Interviewer: The target is a bacterial ADP-ribose pyrophosphatase.

Target sequence: MRVETIAVHEEYHFRNVFKILRARFRHERFDGSMSDEIERIVFERGNAVGVLLYDAENKNVLLIKQFRYPAFLRDQSGWLIEIVAGVIDKGRDGLAVAHSELVEEIGYEVSELTPLCACYLSPGGTTEQVQLYLGYLRQAKQVSAGGGLACEHEDIQLLALPFDEALAMIRRGEICDAKTIIALQQLALMTHT

Starting binder sequence: GYKLESITREILDPDDPLRQSVTLVFVSPEGRVQIVEMIVRDPDSPKAVKWRNFLIDFFEGRN

Predicted structure:
């Protein structure tokens, strides 16, 4: 199916990291005809990785809490329970970035990361895709005394809980971050076999 | 590396007093702090104690 990009204009940018684009385009419709010209706002913020940390022996997961101002604006609650995540610089390998984020966020290197899936989080508004991985805590080694607590811009708290409790927290709305829900549910699918 | 400095408990729901938050605080020789919150049912149960001991070993670098 064909797509014709007519123009893409940058309406705004912040610190050369976040961009608001206005795109004009046409696309082939399902009947084979071309659409009229369409205009959309696009939030370009790059792609990300996420890592779910799991202790398979005890069936426990290690997550993080961190403050998300956009969530606060929506419902006056901004502290979300999430997997470890980081932004992929353009041209970087997602797996390599996932290893780096674990070292920076928790001070640990995990020898093997198992791919779970990749997903768009909100494709109607943003270009962001997330690559999700599973890491086993028993394969982790401490490589520094540092962690996310040393970074004043990324105040995070580690949260350790039973895997079944994490699934229950999704049902109760206490875990409501999409990439975190997907990673936990992917792990649930793996452990049913 | 990090050493466990304190363990504290908090009941998360008065109507379910066995569901608790257990906070582990670790401090490095350089003075860095790691804070780990465990959510458990009955922190004195053998399962919860085994999990707590794993986390202590893990964050003290003995995994």
């Amino acid at each position: 199916m064909r797509v014709e990009t007519i123009a893409v204009h940058e309406e705004y940018h912040f610190r050369n990291v976040f961009k608001i684009l206005r795109a004009r385009f046409r696309h082939e419709r399902f009947d084979g005809s071309m659409s009229d010209e369409i205009e959309r706002i696009v939030f370009e913020r790059g792609n990300a990785v996420g890592v779910l940390l799991y202790d398979a022996e005890n069936k426990n997961v290690l997550l993080i809490k961190q403050f998300r101002y956009p969530a606060f604006l929506r419902d006056q609650s901004g502290w979300l329970i999430e997997i470890v995540a980081g932004v992929i610089d353009k041209g970087r390998d997602g797996l390599a970035v996932a290893h780096s984020e674990l070292v920076e966020e928790i001070g640990y290197e995990v020898s093997e990361l198992t791919p779970l899936c990749a997903c768009y989080l909100s494709p109607g508004g943003t270009t962001e895709q997330v690559q999700l991985y599973l890491g086993y805590l028993r394969q982790a080694k401490q490589v520094s005394a540092g962690g996310g607590l040393a970074c004043e811009h990324e105040d995070i708290q580690l949260l350790a809980l039973p895997f079944d409790e994490a699934l229950a927290m999704i049902r109760r709305g206490e875990i409501c971050d999409a990439k975190t829900i997907i990673a936990l549910q992917q792990l649930a699918l793996m452990t049913h076999t | 590396g990090y050493k466990l400095e304190s363990i504290t408990r908090e009941i998360l729901d008065p109507d379910d007093p066995l569901r608790q938050s257990v906070t582990l605080v670790f401090v490095s020789p350089e003075g860095r702090v790691q804070i780990v919150e465990m959510i458990v049912r009955d922190p004195d149960s053998p399962k919860a104690v085994k999990w707590r001991n794993f986390l202590i070993d893990f964050f003290e670098g003995r995994n």

All structures and binding outcomes here are computed predictions, and none is a measurement. What does the first mutant, M38I, do?

Designer: It ranks higher than the starting design and becomes the current lead. Position 38 lies in the binder's third strand, and both side chains only graze the target's A160, so contacts don't explain the gain. Isoleucine's branched shape suits strands and may steady this one.

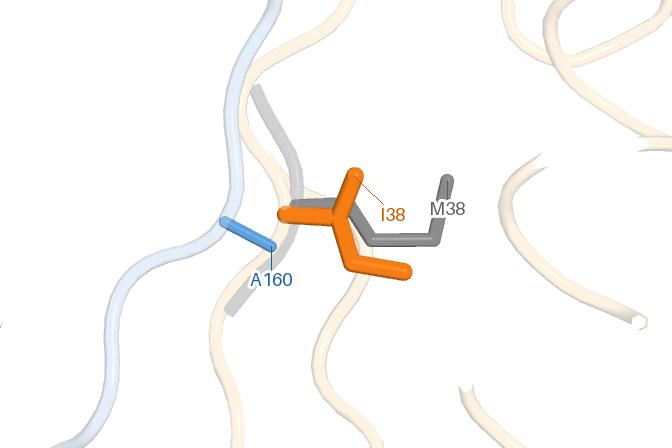
Close-up of M38I near the target's A160, with the old side chain gray, the new one orange and target residues blue. The close-ups each come from a single predicted structure, whose polar contacts are dashed; only those that persist from model to model count as bonds in the text.

Interviewer: How about E37F/G61N?

Designer: That ranks far lower, and the model cannot place the binder reliably. In the lead, E37 forms a salt bridge with the target's K65, hydrogen-bonds to Q157, rests against L159 and pairs its backbone with L158 and A160. Phenylalanine can supply neither the charge nor the side-chain hydrogen bond. But the binder's loop residue G61, whose backbone bonds to the target's Y108, changes too, so either swap could be responsible.

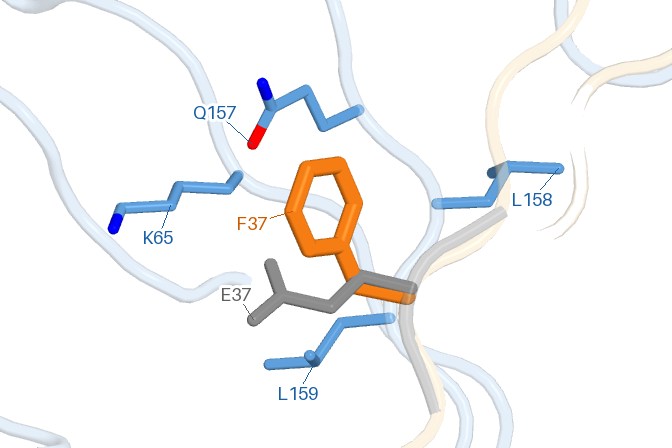
E37F beside target residues K65, Q157, L158 and L159.

Interviewer: What happens with Y2F/N63H?

Designer: The pair is predicted to boost binding, and both swaps join the lead. Near the binder's N-terminus, Y2 leaned on the target's G146 and bonded to its backbone, while F2, without the hydroxyl, lies against G148. At the other end, N63 only skimmed the target. H63 packs against its Y108, R138 and A140 and hydrogen-bonds to the backbone of L137, R138 and A140. A ring with polar nitrogens can do both jobs, which may explain the gain, though neither swap appears alone.

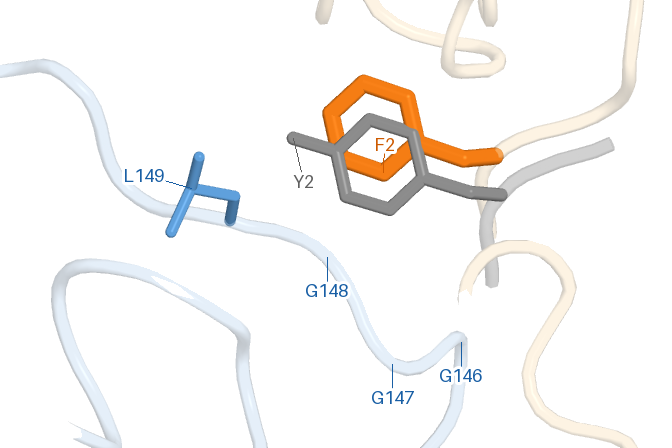
Y2F next to the target loop from G146 to L149.

Interviewer: And S28D/H63Q?

Designer: This mutant ranks lower. Position 28, in the binder's second strand, has no lasting target contact either way. Q63 keeps the backbone bonds to L137 and R138 but loses the one to A140, along with histidine's packing. The binder's F59 also leaves the target's I106. I suspect the missing ring, although S28D could contribute.

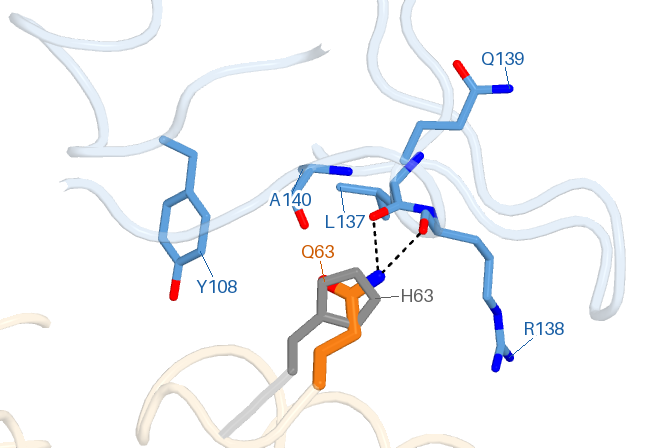
H63Q with target residues Y108, L137, R138 and A140.

Interviewer: Where does I35S/G61S land?

Designer: Far below the current lead. I35, in the third strand, lay against the target's Q157 and paired its backbone with L158. Serine trades both for a hydrogen bond to Q157, while E37 loses its own bond to that residue. S61 bonds to the target's Y108 and the binder's R62 settles against I106 and Y108, but its F58 and F59 come off I106. The new contacts apparently don't repay the lost strand pairing and hydrophobic packing.

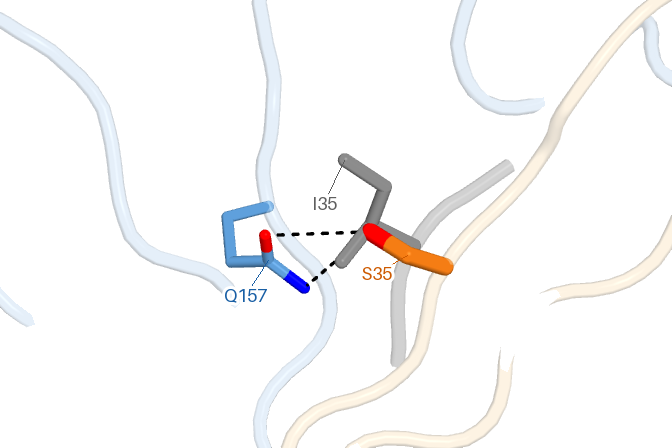
I35S beside the target's Q157.

Interviewer: What about R41H?

Designer: Predicted binding is essentially unchanged, so the lead keeps arginine. Neither side chain at this third-strand position holds a steady contact with the target, which fits the neutral result.

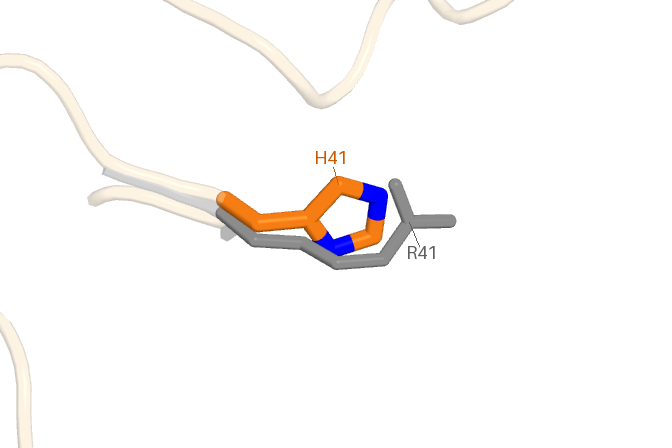
R41H, with no target residue near enough to draw.

Interviewer: How does E37K fare?

Designer: It is predicted to diminish binding. Lysine keeps the backbone pairing with L158 and A160 and lies along Q157 and L159, but the salt bridge to K65 and the hydrogen bond to Q157 disappear. Nearby, the binder's I35 loses its hold on Q157 and L158, and F59 loses the target's L62. A positive charge probably sits poorly where K65 had a negative partner.

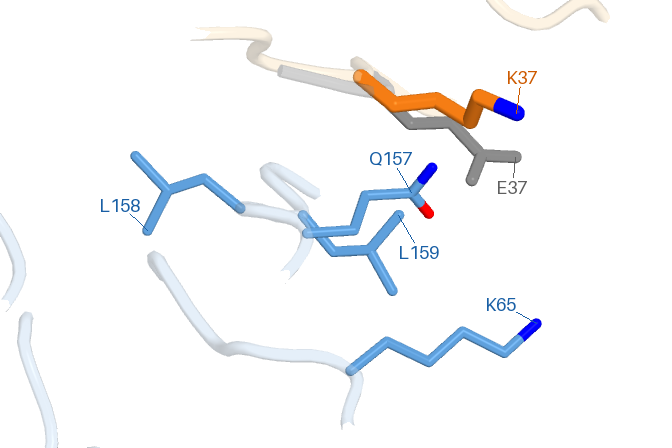
E37K among the target's K65, Q157, L158 and L159.

Interviewer: And E37S at the same position?

Designer: It also ranks lower. Serine retains the backbone pairing and a hydrogen bond to Q157, but gives up the salt bridge and the packing on L159. Since an uncharged residue falls short too, repulsion can't be the whole story. Glutamate's negative charge and reach both seem useful.

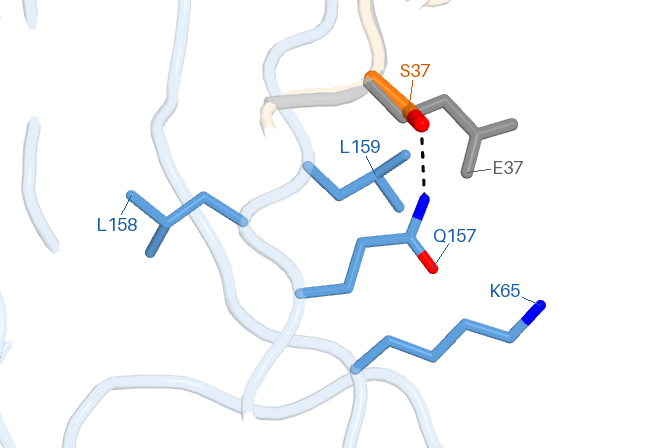
E37S with the target's K65, Q157, L158 and L159.

Interviewer: What comes of R19Y/V40D?

Designer: This one ranks higher and takes over as the current lead. R19, in the second strand, had a salt bridge with the target's E165 but sat near the like-charged R172. Y19 hydrogen-bonds to both and packs against E165, so a neutral polar ring may suit this patch of mixed charge better. In the third strand, D40 rests on the target's P162, where valine had no steady contact. The binder's F2 also picks up G147, while I39 loses M169. The credit can't be divided between the swaps.

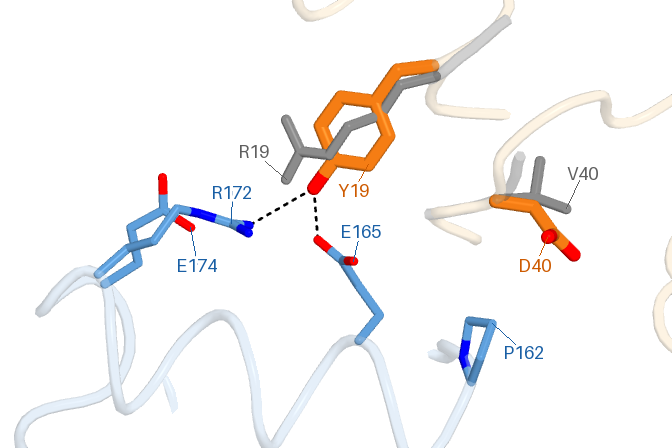
R19Y and V40D with target residues P162, E165, R172 and E174.

Interviewer: What is the result for I38L/F58M?

Designer: The prediction is diminished binding. Leucine, like isoleucine, hardly reaches A160. In the binder's helix, F58 covered the target's I106, Y108, L137 and A140. Methionine keeps the backbone bond to Y108 but packs against only Y108 and L137. H63 also loses its Y108 packing and its bonds to L137 and R138. The binder's R41 gains a salt bridge with E165, though close to the positive R172. The broad ring probably fills this surface better, but I38L may also cost something.

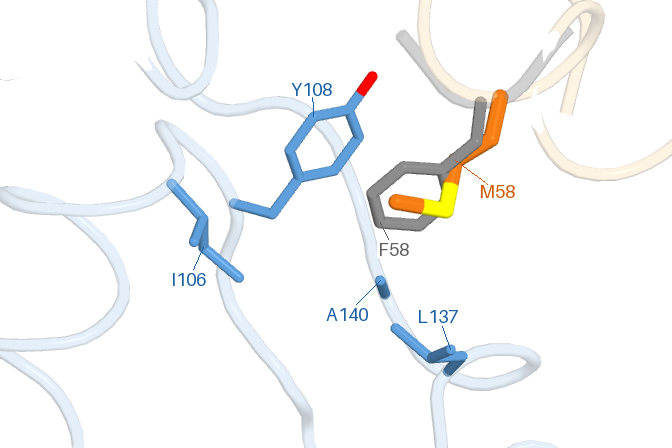
F58M against the target's I106, Y108, L137 and A140.

Interviewer: How does I39L/H63Q compare?

Designer: It ranks below the lead. In the third strand, L39 keeps isoleucine's contacts with L159 and A160 and adds the target's L161 and M169. R41 again approaches E165 and R172, while Y19 loses its bond to R172. Q63 once more keeps two backbone bonds without the packing. Both mutants containing H63Q rank lower, which points toward the histidine without isolating it.

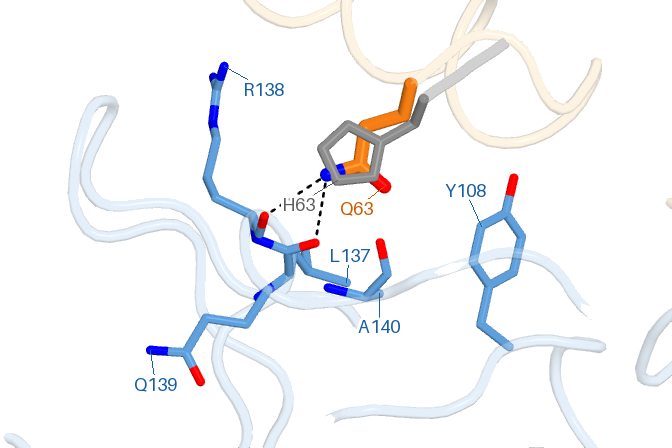
H63Q beside the target's Y108 and residues L137 to A140.

Interviewer: And E37A/F54I?

Designer: Together they are predicted to diminish binding sharply. A37 keeps the backbone pairing and touches Q157, but has no salt bridge, side-chain hydrogen bond or L159 contact. In the helix, F54 lay against the target's L137 and R138, whereas isoleucine merely brushes D55 and N58. H63 loses much of its grip too, and new contacts from the binder's R41 and G61 don't compensate. Two parts of the interface suffer at once.

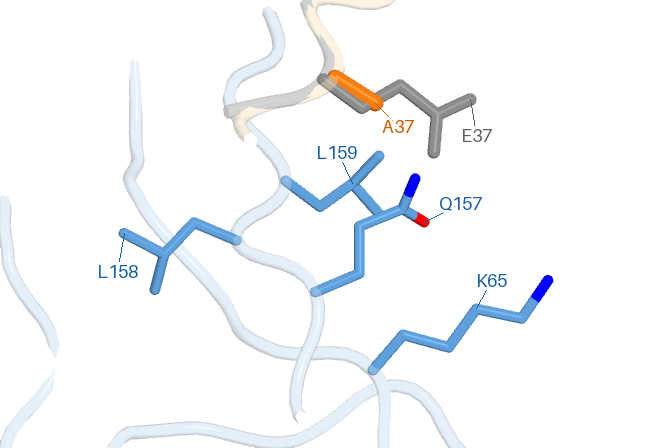
E37A near target residues K65, Q157, L158 and L159.

Interviewer: What does F54Y do by itself?

Designer: It ranks lower. Tyrosine stays against R138, but replaces the packing on L137 with a hydrogen bond to that residue's backbone. Meanwhile H63 loses its bond to R138. The added hydroxyl seems to disturb a fit that suits the plain ring.

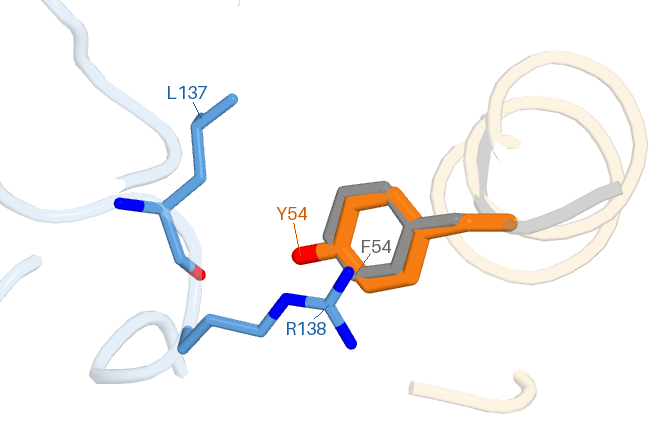
F54Y alongside the target's L137 and R138.

Interviewer: What about I38F/R62A?

Designer: Predicted binding is greatly diminished, and the swapped residues' own contacts say little about why. F38 still only grazes A160, and the loop residue R62 had just a glancing contact with Y108, which alanine lacks. Elsewhere, the binder's F2 loses G147, F54 loses R138 and F58 loses I106, although L55 gains A160 and R41 reaches E165. One or both swaps may shift how the binder sits.

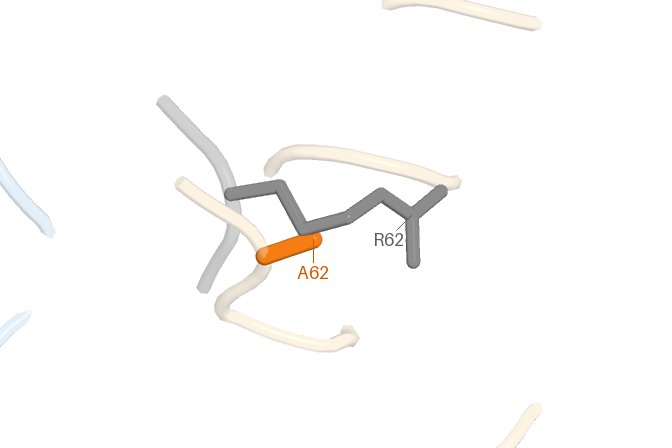
R62A, with no target residue close enough to show.

Interviewer: And F54V?

Designer: It ranks far lower. Like isoleucine, valine leaves L137 and R138 and only skims D55 and N58. H63 again loses its Y108 packing and both backbone bonds. As a lone swap, it suggests that the ring at 54 both covers the target and helps position the binder's C-terminus. Branched side chains like valine's also suit helices poorly.

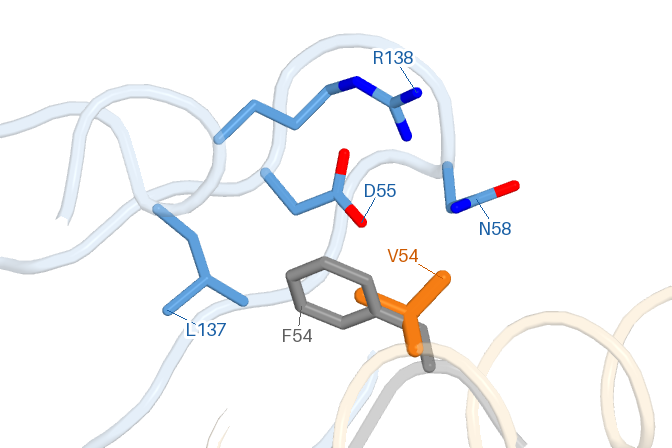
F54V with target residues D55, N58, L137 and R138.

Interviewer: Which design is best overall?

Designer: The one carrying Y2F/R19Y/M38I/V40D/N63H. It ranks far higher than the start, and its interface is predicted with confidence.

Final binder sequence: GFKLESITREILDPDDPLYQSVTLVFVSPEGRVQIVEIIDRDPDSPKAVKWRNFLIDFFEGRH

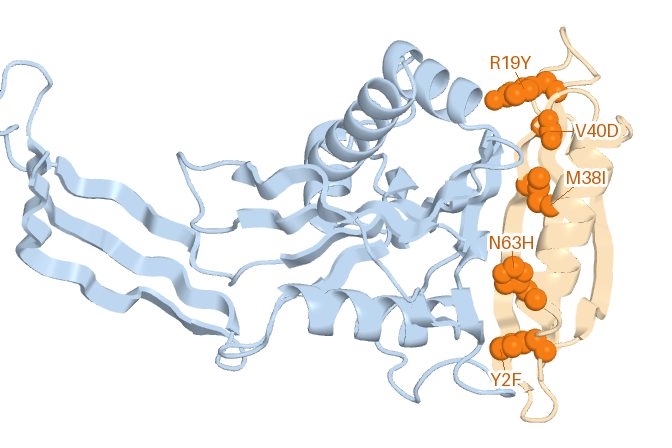
The whole final complex, with the target pale blue, the binder pale orange and side chains that differ from the start as orange spheres.

Interviewer: So what does this target want from a binder?

Designer: The predictions favor a strand, through binder positions 35, 37 and 39, that pairs with the target's L158 and A160. They prefer isoleucine at 35, 38 and 39, and glutamate at 37 to meet K65 and Q157. Alongside it, they favor an aromatic helix face, with W51, F54, F58 and F59 covering the target surface around I106, Y108, L137 and R138. Position 54 has the most direct evidence, since even tyrosine ranks lower there.

At the edges, on evidence from paired swaps, they favor histidine at 63 for packing and backbone bonds, phenylalanine at 2 against the glycine-rich loop, tyrosine at 19 between E165 and R172, and aspartate at 40 beside P162. They argue against removing or reversing the charge at 37, shrinking the helix's aromatic rings, or giving up hydrophobic packing and strand pairing for an extra side-chain hydrogen bond.